# Editing a nanobody against the glutaredoxin-like protein NrdH

The target is NrdH from Eubacteriales: MEKVIVYTSNSCTYCTAVKNYLKQNDVEFEERNVSKPEYRKELINLGFMSVPVLKIGDEVIKGFDINAINNSLGL

The starting nanobody is: QVQLVESGGGSVQAGGSLRLSCAASGSTFRIKGGGWFRQAPGKEREGVAALLAYDDLTYYADSVKGRFTVSLDNAKNTVYLQMNSLKPEDTALYYCAALLAPRSLLDVSGGKMYWGQGTQVTVSA

Computed backbone of the complex, before any changes:
Amino acid sequence: MEKVIVYTSNSCTYCTAVKNYLKQNDVEFEERNVSKPEYRKELINLGFMSVPVLKIGDEVIKGFDINAINNSLGL
Amino acid sequence: QVQLVESGGGSVQAGGSLRLSCAASGSTFRIKGGGWFRQAPGKEREGVAALLAYDDLTYYADSVKGRFTVSLDNAKNTVYLQMNSLKPEDTALYYCAALLAPRSLLDVSGGKMYWGQGTQVTVSA
């Protein structure tokens, strides 16, 4: 299983939806809340200005894109 | 068709100031978040300053904190970078990046990222 990172923020409705979807499918993930400066820097340098963003191995998925998430995770 | 148009680059001596502009044109799409990246010859592209699309969060690279200010003018649909106390180390090609979404879209997660073509900033000693 590829390592799954989810970039989130405090006021992010779709971030909650992504986390719930991953939990429902028994997918382990590391949450990186961009309220912390180091994770904010990571998000910006990935080229994004919004969350959620998922990093699954080398693949980066913007938003709660169920099809992209399923394809990347084999779900 | 959406385009990001950068302007305001140029040459200045150390200690000087420049103001970069990045306007979204040709669309009813609005800038929801935006920022600036730079790349010097032989170096990786790095984020310089950004306004995230929510929580009023901002990002500044350590090397520019206190000297650079990023801002968004909603009326002009334009992101600015005010660069003060410029140093030769700030010399780079500066790129604008912005998250654009329709004005009616309440959730910015549906927006798309756009990139400008870059504008050169040269700071001489």
């Amino acid at each position: 299983m590829e390592k799954v990172i989810v970039y989130t923020s405090n006021s992010c409705t779709y971030c909650t939806a992504v986390k719930n979807y991953l939990k429902q499918n028994d997918v382990e993930f590391e949450e990186r809340n961009v309220s912390k400066p180091e994770y904010r820097k990571e998000l910006i340098n990935l080229g994004f200005m919004s969350v959620p963003v998922l990093k699954i191995g080398d693949e980066v998925i913007k938003g709660f894109d169920i099809n992209a998430i399923n394809n990347s995770l084999g779900l | 068709q959406v385009q990001l148009v950068e302007s305001g680059g140029g040459s200045v001596q150390a200690g000087g100031s420049l103001r970069l502009s990045c306007a979204a044109s040709g669309s009813t799409f609005r800038i929801k978040g935006g920022g600036w990246f730079r790349q010097a010859p032989g170096k990786e592209r790095e984020g310089v300053a950004a306004l995230l699309a929510y929580d009023d969060l901002t990002y500044y690279a350590d090397s520019v904190k206190g000297r650079f200010t990023v801002s968004l003018d909603n009326a002009k649909n334009t992101v600015y970078l005010q660069m003060n106390s410029l140093k030769p180390e700030d010399t780079a090609l500066y790129y604008c990046a912005a998250l654009l979404a329709p004005r009616s879209l309440l959730d910015v997660s549906g927006g798309k990222m756009y990139w400008g073509q870059g504008t050169q900033v040269t700071v001489s000693a």

The site spans a helical stretch of the target from R40 to L46, the loop from G47 to V51, and nearby residues including S9, S11, Y14, V34 and K62 to D65. The nanobody meets it with CDR2, CDR3 and part of its framework.

Every structure and binding outcome here is computed, and none is measured. Numbering runs sequentially along each chain, without an antibody scheme. Edits are always to the binder, and each round is compared with the baseline, the best design so far.

1. G33->Y and V108->W replace a CDR1 residue that grazes target M49 and a CDR3 residue that grazes target S50 and K62. Predicted affinity stands below the baseline's. W108 reaches target Y14, but Y33 adds little and binder F37 loses target M49. The extra bulk may unsettle the fit.

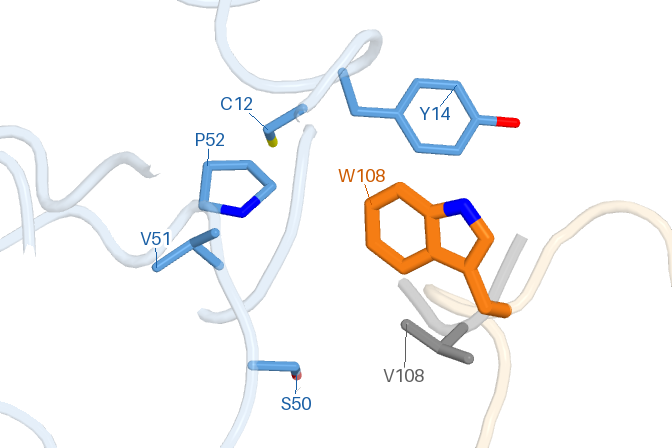
V108->W near target Y14, S50 and V51, with the old side chain in gray, the new one in orange and target residues in blue. In every panel, a dashed line is a polar contact in that particular model; a bond that most other predictions lack is treated as absent in the text.

2. A50->G and Y54->F both fall in CDR2. A50 rests on target I44 and M49, while Y54 lies against target S50 and V51 and hydrogen-bonds to the V51 backbone. In the model, the pair appears to impair binding. G50 has no lasting contact and F54 only brushes target V51, so lost packing or the missing hydroxyl could be responsible.

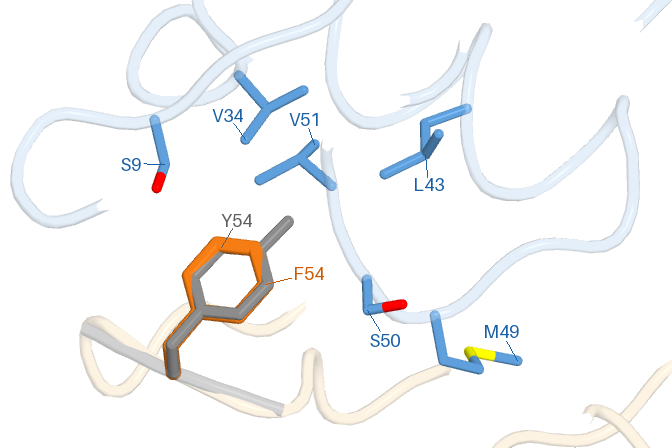
Y54->F beside target S9, S50 and V51.

3. G34->I, D55->T, L57->G and G111->K come together. G34 skims target M49, D55 hydrogen-bonds to target S9 and S11, L57 packs against target V34 and R40, and the G111 backbone bonds to target K62. This sequence is predicted to bind far more loosely. No reliable bound arrangement emerges, so the damage cannot be traced to one edit.

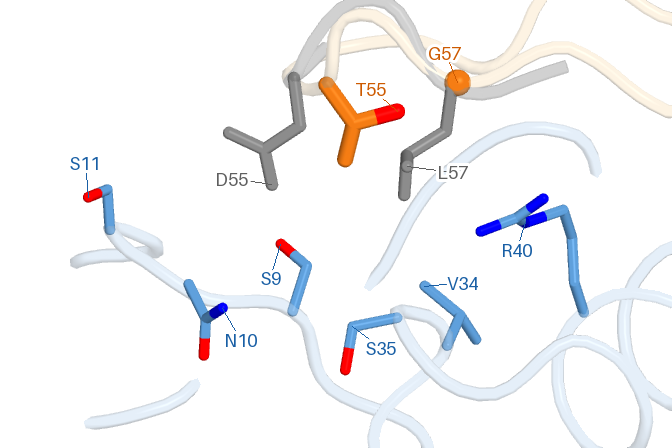
D55->T and L57->G with target S9, S11, V34 and R40.

4. L51->I alters a CDR2 residue just touching target M49, and Y54->F removes the hydroxyl from the ring beside target S50 and V51. Expected affinity is roughly preserved, and the baseline stays. I51 remains peripheral, while F54 settles against target S9, V34, S50 and V51. That packing may offset the lost hydrogen bonds from positions 54 and 55 and binder A50's lost contact with target I44. The result casts suspicion on A50->G in round 2.

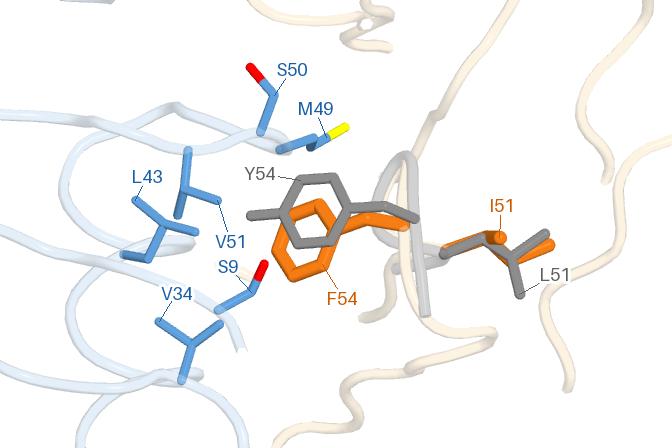
Y54->F and L51->I among target V34, M49, S50 and V51.

5. L57->V shortens the side chain lying on target V34 and R40, and V108->I enlarges one at the fringe of target S50 and K62. The computed verdict is weaker binding. V57 keeps target R40 but loses V34, I108 merely grazes target S11, and several neighboring CDR2 contacts go. Leucine's longer reach may matter at 57.

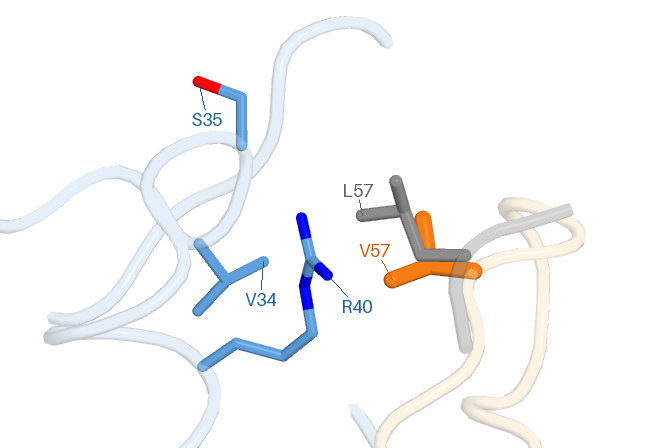
L57->V next to target V34, S35 and R40.

6. S109->G and M113->I change CDR3. S109 packs against target Y14 and bonds through its backbone to target K62, while M113 covers target F48 and M49. Predicted affinity rises above the baseline's, and both edits carry forward. G109 hardly touches target Y14, I113 sits on target F48 and K62, and binder L99 takes up target M49. Glycine may let the loop reseat, but with contacts both gained and lost, the cause is unclear.

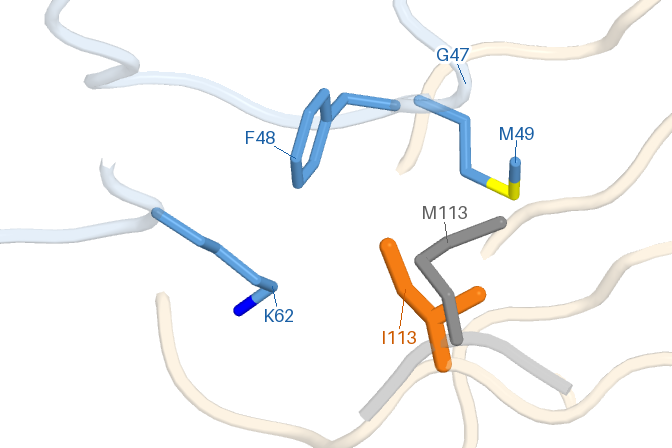
M113->I with target F48, M49 and K62.

7. L57->Q, A98->V, L99->A and G109->I arrive as a set. L57 contacts target V34 and R40, L99 rests on target M49, and A98 and G109 brush target M49 and Y14, respectively. The modeled effect is a severe loss of binding. Q57 hydrogen-bonds to target R40 and trades V34 for S35, while V98, A99 and I109 make only glancing contact. Binder I113 also leaves target F48. The new bond probably cannot repay the lost hydrophobic packing.

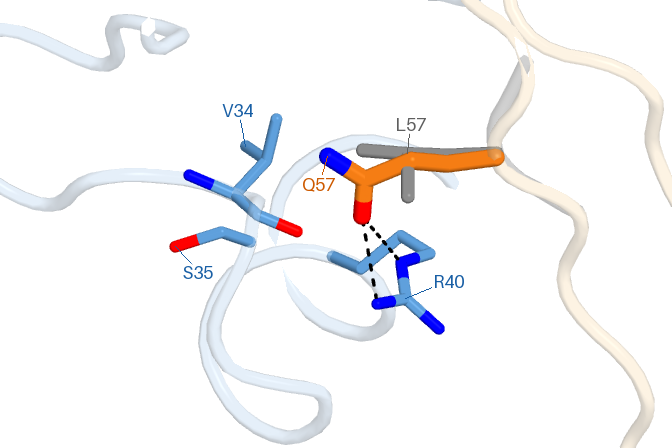
L57->Q near target V34, S35 and R40.

8. Y59->N replaces the CDR2 ring lying across target R40, K41 and I44, and G109->T adds a side chain at the edge of target Y14. The sequence is expected to bind much less tightly. The model finds no convincing complex. Asparagine cannot cover the helix as a ring does, which is a plausible cause, though threonine may also strain CDR3.

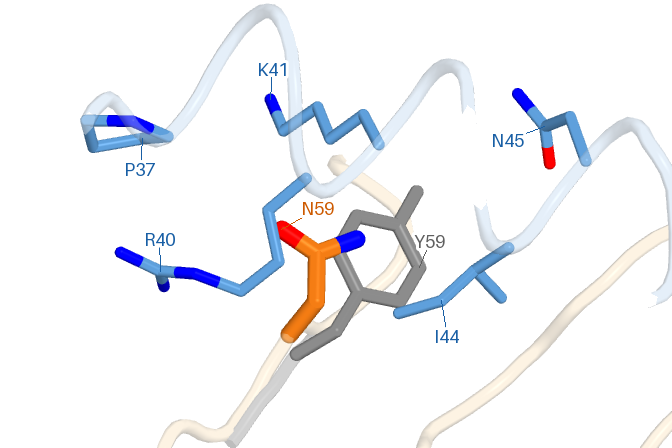
Y59->N beside target R40, K41 and I44.

9. L51->V and L52->G shrink adjacent CDR2 leucines. The first barely meets target M49, and the second presses on target R40 and I44. Predicted affinity falls steeply, with no dependable pose. Position 51 accepted isoleucine earlier, so the gap left by removing L52's side chain is the likelier problem.

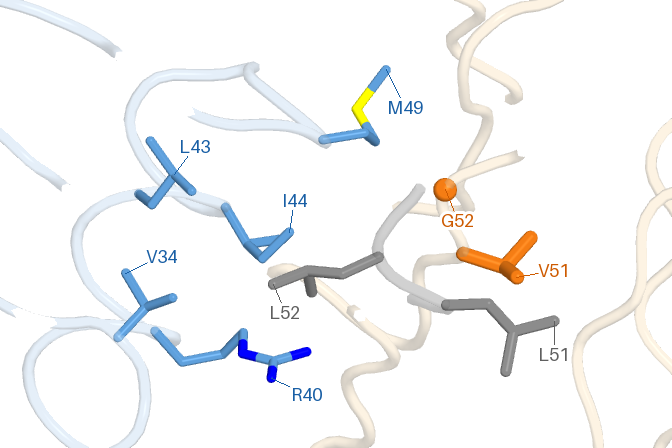
L52->G and L51->V with target R40, I44 and M49.

10. G111->P changes a residue whose backbone bonds to target K62, and I113->F changes one packed against target F48 and K62. The prediction comes back as weaker binding. F113 adds target M49 as binder L99 loses it, and P111 has no stable contact. Proline restricts the backbone, which may keep the loop from making its bond.

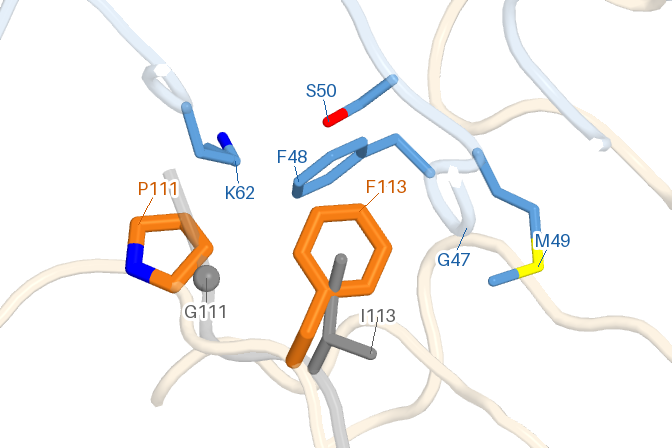
I113->F and G111->P near target F48, M49 and K62.

11. G34->A adds a methyl group near target M49, and L52->D puts a charge where leucine meets target R40 and I44. Computed affinity lands far below the baseline's. The nanobody docks differently, with A34 out of steady contact and D52 forming a salt bridge to target K62. Aspartate likely suits the greasy surface around target I44 poorly.

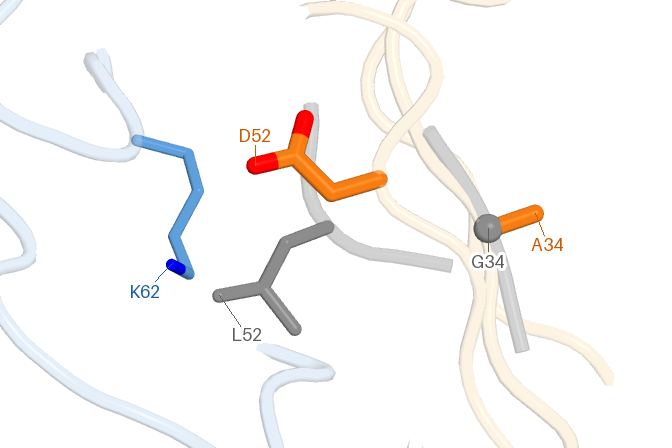
L52->D and G34->A with target K62, the old binder laid onto the new pose.

12. G34->A, on the margin of target M49, is now paired with D55->E, which lengthens an acid hydrogen-bonded to target S9. The pair appears to enhance modeled binding and joins the baseline. A34 stays marginal and E55 keeps the bond, while binder L52 gains target V34 and binder L57 loses target R40. These shifts do not clearly explain the gain, but tolerance of A34 points to L52->D as the trouble in round 11.

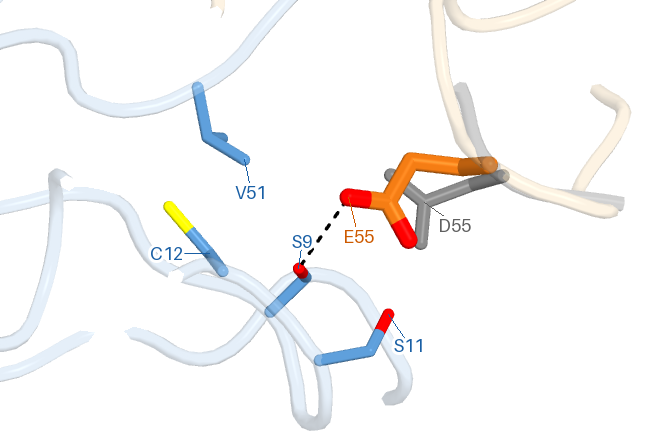
D55->E beside target S9, S11 and V51.

13. The edits are A53->I, L99->D, G110->N and I113->T. A53 makes a backbone-to-backbone bond with target M49, L99 packs on that methionine, G110 skims target K62, and I113 lies on target F48, M49 and K62. This sequence is predicted to bind more tightly, and all four edits are kept. D99 hydrogen-bonds to the target's M49 and S50 backbone and S50 side chain, and forms a salt bridge with K62. I53 loses steady contact, N110 and T113 touch only lightly, and binder K32, F37 and L52 gain packing. The aspartate's polar network is the most plausible benefit, though it is not isolated.

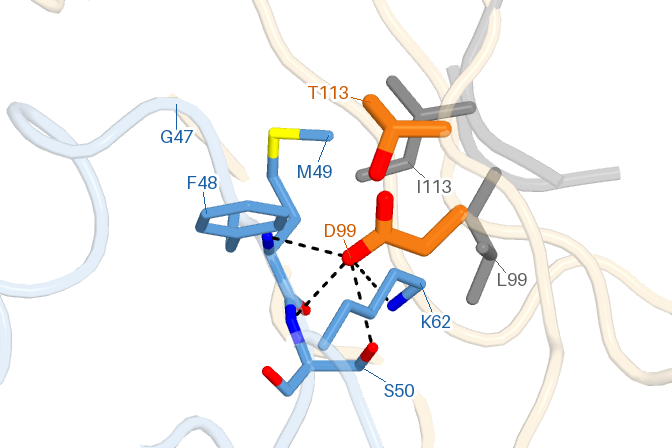
L99->D and I113->T among target F48, M49, S50 and K62.

14. E55->H replaces the acid now resting on target S9 and V51, and D99->N neutralizes the one bound to target M49, S50 and K62. Expected affinity drops sharply. H55 bonds to target S9 and the V51 backbone, and N99 keeps its hydrogen bonds but loses target K62. The missing salt bridge is the leading suspect, although both edits remove a negative charge.

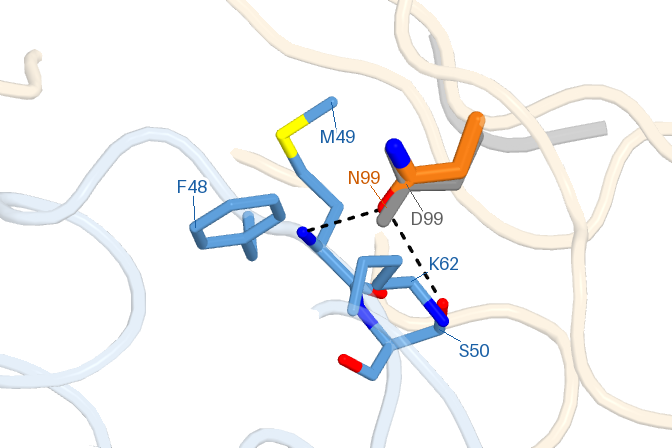
D99->N with target M49, S50 and K62.

15. Y59->F, A97->R, G109->F and K112->E are combined. Y59 spans target R40, K41 and I44, A97 touches target M49, G109 now bonds backbone to backbone with target F64, and K112 grazes target K62. The computed call is reduced affinity. F59 keeps its partners, and E112 forms no salt bridge. R97 bonds to the backbone of target G47, which binder W115 no longer contacts. F109 packs on target Y14, F64 and D65 but loses the backbone bond. The larger side chains at 97 and 109 may displace better contacts.

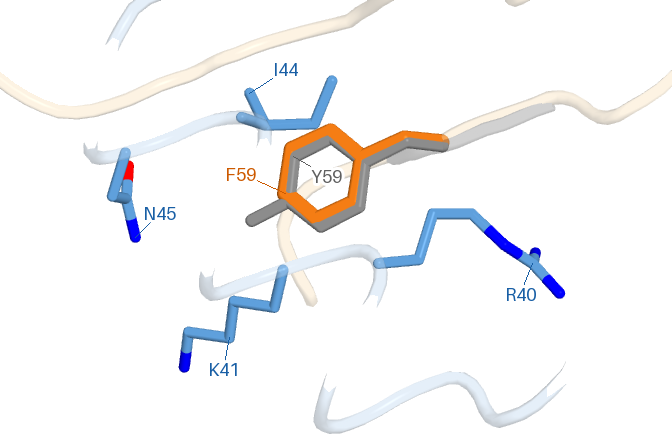
Y59->F against target R40, K41 and I44.

16. T28->D in CDR1 and D56->G in CDR2 alter residues with no consistent target contact. Predicted affinity is about level, so the baseline is unchanged. Neither replacement engages the target, which probably explains the indifference.

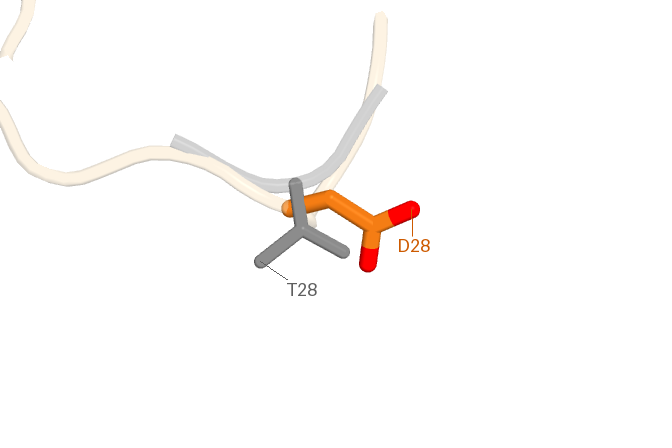
T28->D, with no target residue close enough to draw.

17. Y54->F edits a ring that now only brushes target S11, and N110->T edits a residue just reaching target D65. Modeled binding appears essentially unaffected, and neither edit is kept. F54 has no lasting contact, while T110 packs on target D65. Both positions seem peripheral in this baseline.

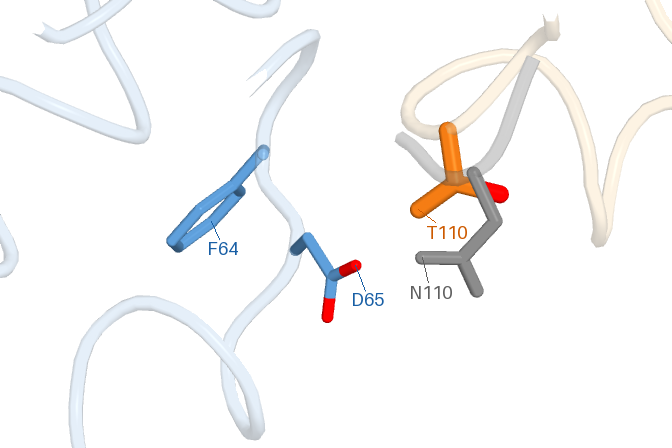
N110->T near target F64 and D65.

The best design is the one from round 13, carrying G34->A, A53->I, D55->E, L99->D, S109->G, G110->N and M113->T. It is predicted to bind far better than the start, with a confidently modeled interface.

Its sequence is: QVQLVESGGGSVQAGGSLRLSCAASGSTFRIKGAGWFRQAPGKEREGVAALLIYEDLTYYADSVKGRFTVSLDNAKNTVYLQMNSLKPEDTALYYCAADLAPRSLLDVGNGKTYWGQGTQVTVSA

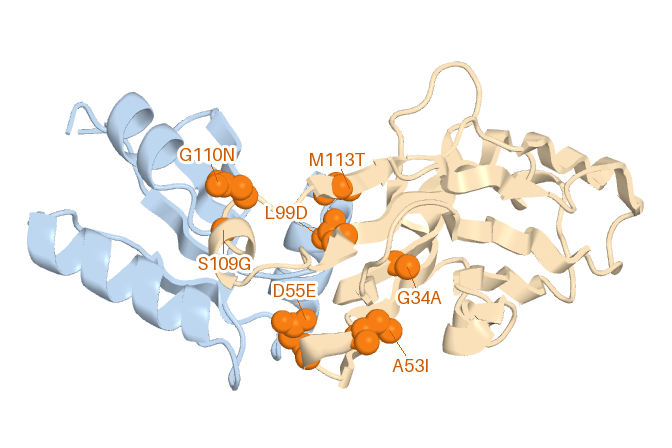
The whole final complex, with the target in pale blue, the binder in pale orange and side chains that differ from the start as orange spheres.

The predictions favor hydrophobic cover for the target's V34, R40 to I44 and M49. The binder supplies it with F37, A50, leucines at 52 and 57, and an aromatic ring at 59, backed by backbone bonds from binder G47 to target N45 and binder T58 to target R40. They also favor an acid at 99, where it can reach target K62 and the M49 and S50 backbone, along with glutamate at 55 near target S9 and glycine at 109 beside target F64. Positions 28, 54, 56 and 110 look more permissive.

Because edits came in groups, the cautions are inferences. The predictions argue against shrinking or adding polarity to binder 52, 57 or 59, neutralizing 99, crowding 109 or putting proline at 111. An extra hydrogen bond or a larger side chain is not expected to help if it costs this packing or the salt bridge.